The target was a NUDIX domain-containing protein from Cupriavidus. The binder, a nanobody, was modelled against a site made of the target's C-terminal helix and tail, a neighboring short helix and nearby strands.

Target sequence: MKTKVRATVVCTRGGRILLVTKDDSRWALPGGRPGKAEVLASAAARVLYEETTLIAKGREFLFQVIVATTVHHVFVANISKTDAAMPGKEIQRCQWFAPSELDEIVVSPTTRHIIEGFCIVRNR

Starting nanobody: QWQLVESGGGLVQAGGSLRLSCTASGFTFSTKAMGWYRQTAGNEREWVAAILTDGTTVYADSVKGRFTISRDNAKNTVYLQMNSLKPEDTAVYYCAAVSKWIIPPFSGKAYWGQGTPVTVSS

A model of the two together, with the target as the first chain:
Amino acid sequence: MKTKVRATVVCTRGGRILLVTKDDSRWALPGGRPGKAEVLASAAARVLYEETTLIAKGREFLFQVIVATTVHHVFVANISKTDAAMPGKEIQRCQWFAPSELDEIVVSPTTRHIIEGFCIVRNR
Amino acid sequence: QWQLVESGGGLVQAGGSLRLSCTASGFTFSTKAMGWYRQTAGNEREWVAAILTDGTTVYADSVKGRFTISRDNAKNTVYLQMNSLKPEDTAVYYCAAVSKWIIPPFSGKAYWGQGTPVTVSS
Repeated sequence: MKTKVRATVVCTRGGRILLVTKDDSRWALPGGRPGKAEVLASAAARVLYEETTLIAKGREFLFQVIVATTVHHVFVANISKTDAAMPGKEIQRCQWFAPSELDEIVVSPTTRHIIEGFCIVRNR
Repeated sequence: QWQLVESGGGLVQAGGSLRLSCTASGFTFSTKAMGWYRQTAGNEREWVAAILTDGTTVYADSVKGRFTISRDNAKNTVYLQMNSLKPEDTAVYYCAAVSKWIIPPFSGKAYWGQGTPVTVSS
């Protein structure tokens, strides 16, 4: 059985989470497919840079989640406290959202589930 | 007022199995993500497994393939089936329910049980 693989990136800063949108109608976490022979952690950093211009200073794998036939490998990226996220390849906007704002926007179902998982994994 | 009660812990030989249960009351169970965590003396509590509101499951690498989390919303209960147990699985196991959108630093509302001890002997 062939499955699609994606690297998906969670960035947090100041209690906010970074989302991107391609069309201003639906927000998602930065993410994309790895290149041929590309390690997933490298794909996470590359996609983050391509979509937001943010440079990951480090990456931590959290978990994988399967949606339909796609396996999302979820990473946390450490980024500068001051670097601006700027929309890059095929991205219309980047924005940092507080938790209270996530119910007020349209978020992809996959992103919603990954954020839910991130929250429970980081529960201490 | 809310409550989470774990049960099913105990002493078991390496290679054995245990099934933990956690029964909830006092909050809307079906709208919460549920998780299992464990803690050894002198260490921070660590996440083990989670089941999301839509039934999606995620696991820490150290237990993947050996542990299975499940939930029964009609009984307000979450389970952890632990197979192929190892001495390093020895810990106090806690269940938790996590309210919506807890982003680091973790400051949202979490509901915790009292814990159930698990000892795996070699």

All structures and binding outcomes here were computed, not measured in an assay. Residues are numbered sequentially along each chain, not by an antibody scheme. Each mutant was built on, and compared with, the best design so far, called the incumbent.

## Mutant 1: K100N/F106V

In the binder's CDR3, K100 grazed target D103 and F106 grazed target N123. The predicted call on K100N/F106V was far worse, so the starting design remained the incumbent.

The mutant had no reliable pose, and such faint contacts did not explain the loss. Removing a positive charge near an aspartate may have mattered, as may removing a ring that supported the loop.

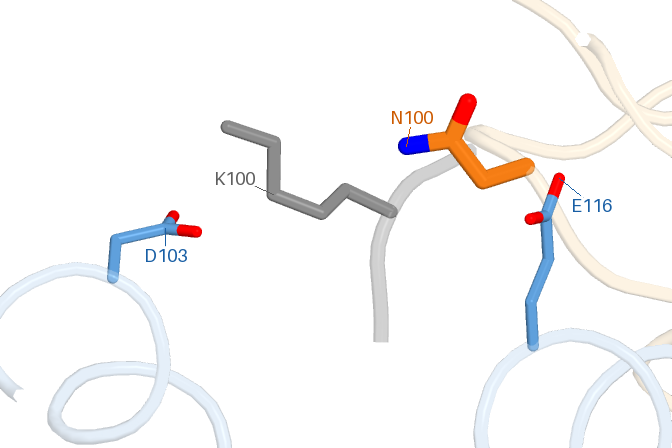
K100N laid onto the earlier pose near target D103 and E116, with the old side chain gray, the new one orange and target residues blue. Only one of the repeated predictions is pictured each time, with dashes for its possible hydrogen bonds; a bond that most other predictions lack is treated as absent in the text.

## Mutant 2: T53S/P104A

T53 in CDR2 lay against target E116 and hydrogen-bonded to it through both backbone and side chain. P104 in CDR3 rested on target F118 and R122. T53S/P104A probably left binding far weaker, according to the prediction, and was dropped.

No dependable pose emerged. Serine keeps threonine's hydroxyl but lacks its methyl, and alanine lacks proline's constraining ring, so either change could have cost packing and rigidity.

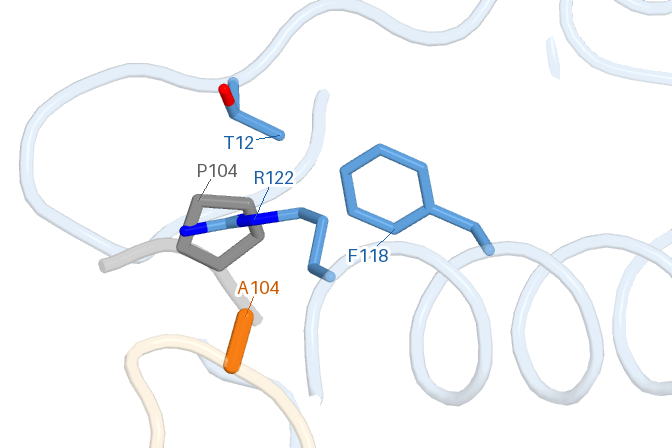
P104A with target T12, F118 and R122.

## Mutant 3: Y59F/W101Y

Y59 in CDR2 only brushed target F63. W101 in CDR3 nestled among target P99, L102, R112 and I115 and hydrogen-bonded to D103. In the modelled complex, Y59F/W101Y bound about as favorably as the incumbent, which stayed.

F59 made no lasting contact. Y101 still packed against target P99, L102 and I115, with its hydrogen bond now going to R112. A smaller aromatic with a polar group apparently could do much the same job.

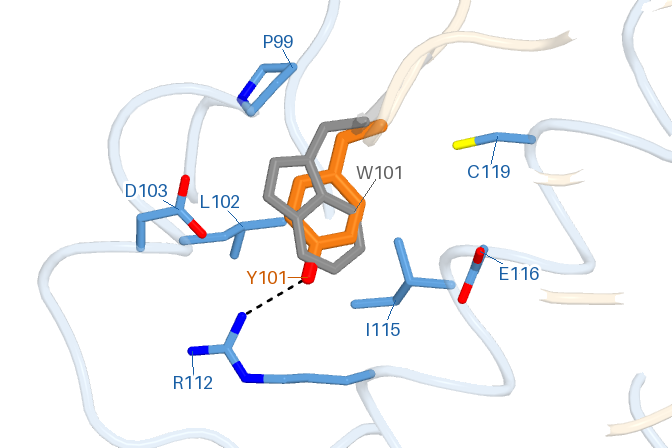
W101Y with target P99, L102, D103, R112 and I115.

## Mutant 4: D54S/I102L

D54 in CDR2 packed against target H113 and hydrogen-bonded to it, while I102 in CDR3 skimmed target C119. The computed outcome of D54S/I102L was positive for binding, and it became the incumbent.

S54 kept the hydrogen bond, and the new leucine still only skimmed target C119. Binder E44 gained packing against target R124, while binder I103 lost it against target T12. A small neutral partner may have suited the histidine by costing less to desolvate, but neither change was tested alone.

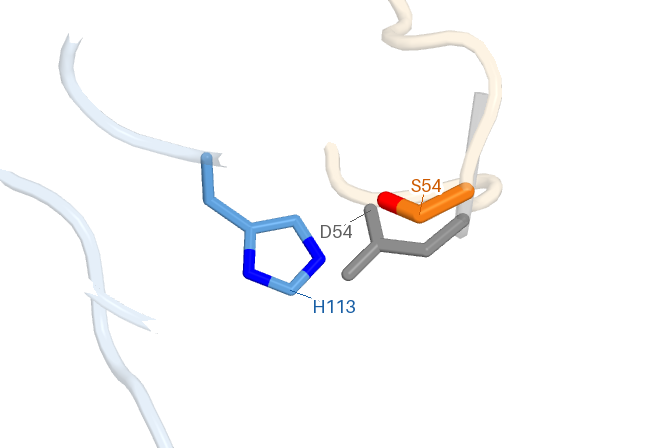
D54S with target H113.

## Mutant 5: V98L/A110L

In CDR3, V98 sat against target I120 and N123, and A110 just reached that same asparagine. For V98L/A110L, the predicted call was worse, and the incumbent stood.

L98 packed against target C119 and I120, L110 met target N123, and binder L52 gained target G117. However, framework Y37 lost its hydrogen bond and packing with target N123, and binder E44 lost target R124. The added bulk plausibly displaced the target's tail.

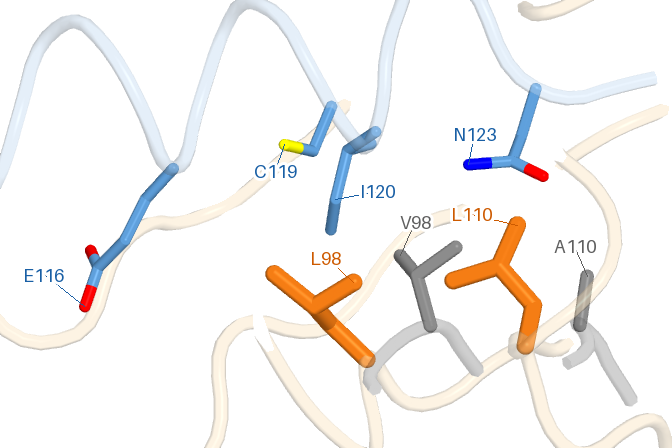
V98L/A110L with target E116, C119, I120 and N123.

## Mutant 6: L52H/S107N

L52 in CDR2 lay across target H113 and E116, whereas S107 in CDR3 had no consistent partner. As modelled, L52H/S107N probably left the binder holding far less tightly, and it was discarded.

The mutant could not be placed with confidence. Putting a polar ring where leucine had fitted against the helix was the likelier cause, though an effect on CDR3 could not be excluded.

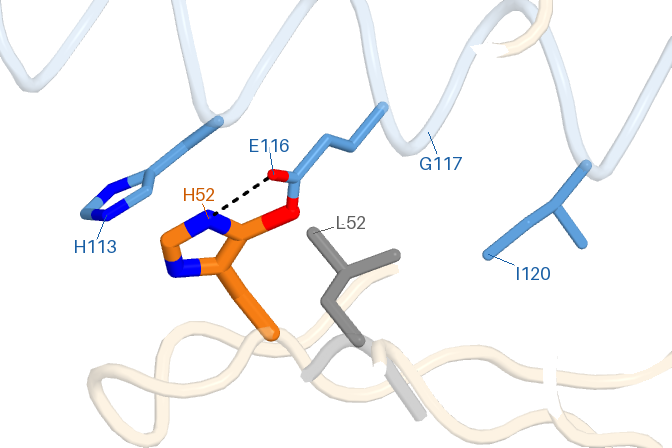
L52H with target H113, E116, G117 and I120.

## Mutant 7: G35L/K100S

G35 in CDR1 lightly touched target I120, and binder K100 sat near the similarly charged target R112. In the computed complex, G35L/K100S bound far less favorably than the incumbent and was not kept.

No trustworthy pose was found. Any relief of charge repulsion was evidently outweighed. Leucine may not have fitted in glycine's space, or the lysine's attraction to target D103 may have been missed.

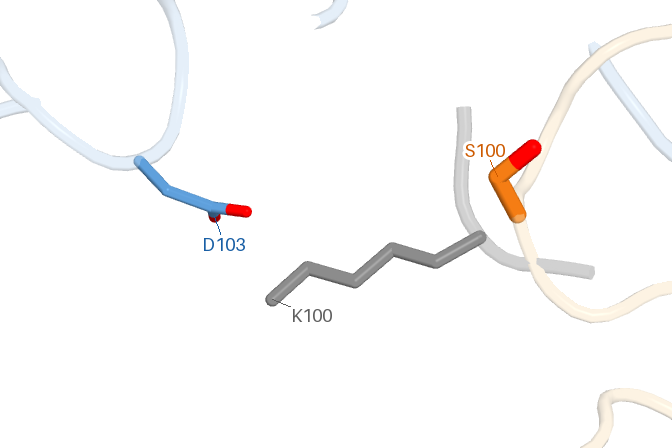
K100S laid onto the earlier pose, with target D103.

## Mutant 8: P104N/P105R

Binder P104 leaned on target F118, and its neighbor P105 grazed target G15. The computed outcome of P104N/P105R was negative for binding, leaving the incumbent in place.

N104 merely brushed target G15, R105 found no stable partner, and binder W101 lost its packing against target D103. Removing consecutive prolines likely loosened CDR3 as well as giving up a nonpolar contact.

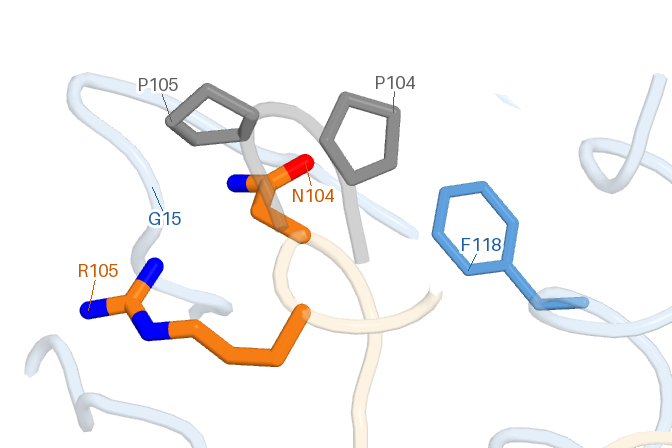
P104N/P105R with target G15 and F118.

## Mutant 9: T57A/K100R

T57 in CDR2 had no regular contact with the target, and binder K100 lay close to target R112. The predicted call on T57A/K100R was no real difference, so neither change was carried forward.

A57 also had no steady partner. R100 formed a salt bridge with target D103, while binder E44 lost its packing against target R124. The gain and loss may have offset each other, and exposed salt bridges often add little because water competes for the charges.

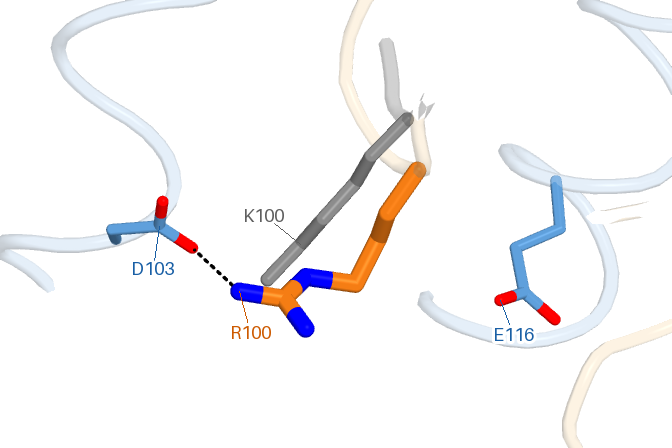
K100R with target D103 and E116.

## Mutant 10: T56I/L102N

T56 in CDR2 made glancing contact with target V65 and H113, as did binder L102 with target C119. By prediction, T56I/L102N probably made binding far tighter, and it became the incumbent.

I56 now packed against target H113, while N102 only skimmed target C119 and N123. Replacing a hydroxyl with more hydrocarbon plausibly filled space beside the histidine. Asparagine may also have suited a loop position with little to pack against, so the credit could not be divided.

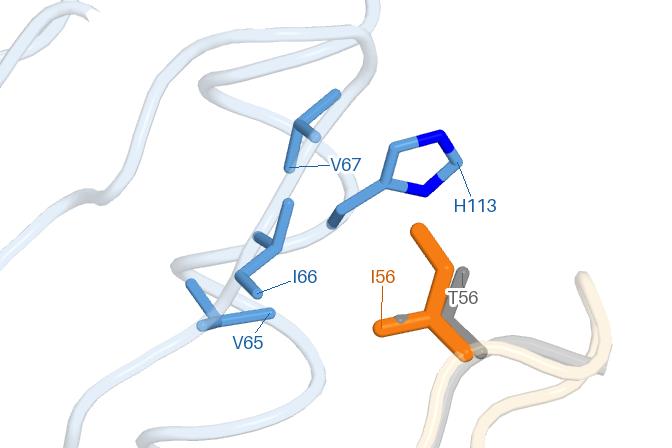
T56I with target V65, I66, V67 and H113.

## Mutant 11: M34L/A96L

M34 in CDR1 just reached target I120, and A96 at the base of CDR3 grazed target I120 and N123. In the modelled complex, M34L/A96L bound about as favorably as the incumbent and was set aside.

L34 stayed marginal, while L96 packed against both target residues. Binder Y37 exchanged its earlier contacts with target N123 for hydrogen bonds to the backbone of V121 and N123. Binder P104 gained target R122, but binder A33 lost target E116. The extra bulk seemed to redistribute contacts without net benefit.

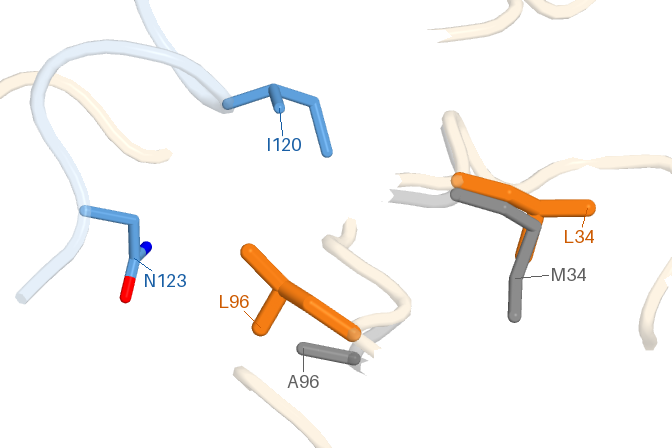
M34L/A96L with target I120 and N123.

## Mutant 12: L52S/I103F

Binder L52 covered target H113 and E116, and I103 in CDR3 tucked against target T12, I17 and P99. The computed outcome of L52S/I103F was strongly negative for binding, and the incumbent held.

There was no reliable pose to inspect. Serine may have left a gap against the helix, phenylalanine may have overfilled isoleucine's niche, or both.

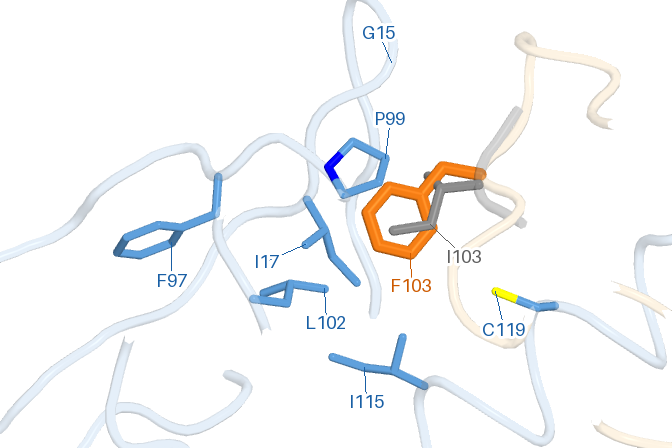
I103F with target G15, I17, F97, P99, L102, I115 and C119.

## Mutant 13: L52G/P104N

Binder L52 rested on target H113 and E116, and binder P104 on target F118. For L52G/P104N, the predicted call was far worse, and both changes were dropped.

No convincing pose emerged. P104N had appeared in a milder loss in mutant 8, which suggested that stripping away the leucine added harm, although the background and accompanying change differed.

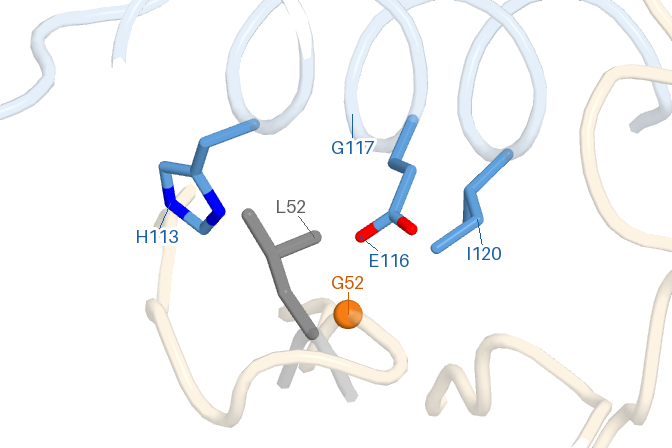
L52G with target H113, E116, G117 and I120.

## Mutant 14: N102G/P104L

Binder N102 brushed target C119 and N123, while P104 sat on target F118. N102G/P104L probably weakened binding, as computed, and was not adopted.

G102 had no lasting contact, L104 only grazed target C119, and binder I103 lost its packing against target I17. Hydrophobicity alone apparently did not replace proline's shape, and glycine may have loosened the loop further.

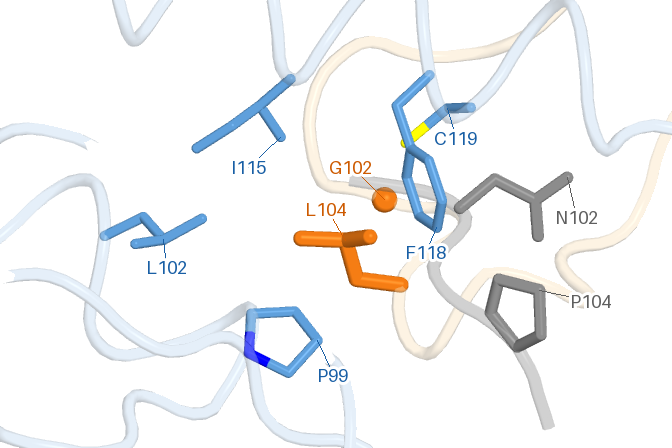
N102G/P104L, with the old binder laid onto the new pose, beside target P99, L102, I115, F118 and C119.

## Mutant 15: V98S/N102A

Binder V98 packed against target C119, I120 and N123, while N102 lightly touched target C119 and N123. In the modelled complex, V98S/N102A bound far less favorably than the incumbent, which was retained.

S98 only skimmed target I120 and N123, and A102 grazed target C119. Framework Y37 and W112 both lost packing against target N123. Losing valine's nonpolar surface was the likelier cause, since it appeared to help seat the target's tail.

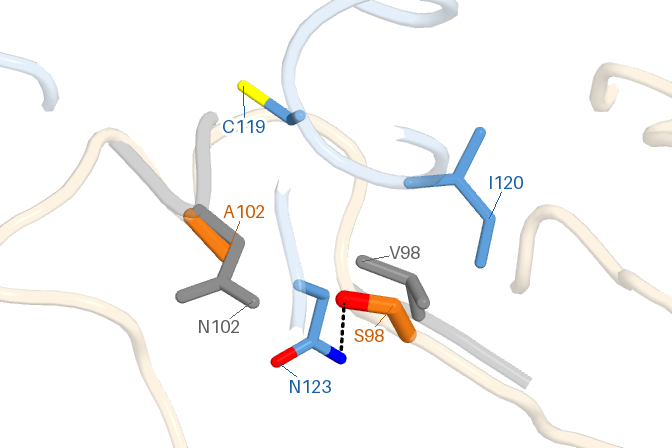
V98S/N102A with target C119, I120 and N123.

## The best design and its lessons

The best design was mutant 10, which carried D54S/T56I/I102N relative to the start. It was predicted to bind far better than the starting nanobody, with a confidently modelled interface.

Final sequence: QWQLVESGGGLVQAGGSLRLSCTASGFTFSTKAMGWYRQTAGNEREWVAAILTSGITVYADSVKGRFTISRDNAKNTVYLQMNSLKPEDTAVYYCAAVSKWNIPPFSGKAYWGQGTPVTVSS

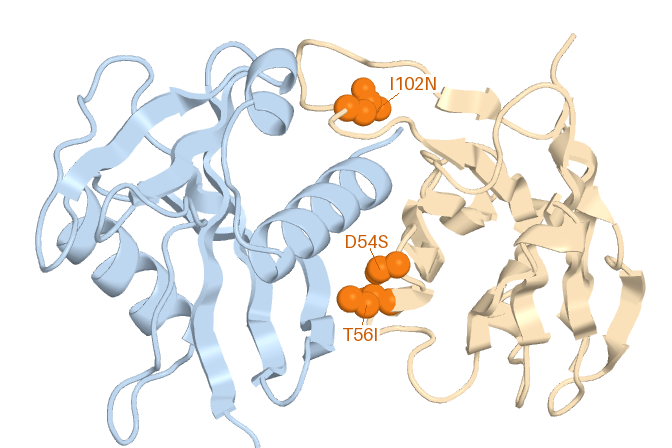
The whole final complex, with the target pale blue, the binder pale orange and the side chains of D54S/T56I/I102N as orange spheres.

The predictions favored a binder that gripped the target's C-terminal helix with well-fitted nonpolar side chains and a few hydrogen bonds. In CDR2, that meant leucine at 52 against target H113 and E116, isoleucine at 56 against H113, and threonine at 53 bonding to E116. Neutral polar residues suited binder positions 54 and 102.

In CDR3, they favored a compact valine at 98 beside target I120, an aromatic at 101 against target P99, L102 and I115, isoleucine at 103 by target I17, and proline at 104 on target F118. Lysine or arginine served at 100, near target D103. The framework completed the interface, with W47 on target F63 and V121, and Y37 and W112 holding the tail around target N123.

The predictions argued against shrinking binder position 52 or making it polar, replacing the proline at 104, removing the charge at 100, and putting leucine or serine at 98. Each of these warnings was inferred from paired changes. Added bulk and new salt bridges offered no predicted gain in the mutants that lost other contacts as they made them, so the favored course was to fill a lightly touched spot while preserving the surrounding packing.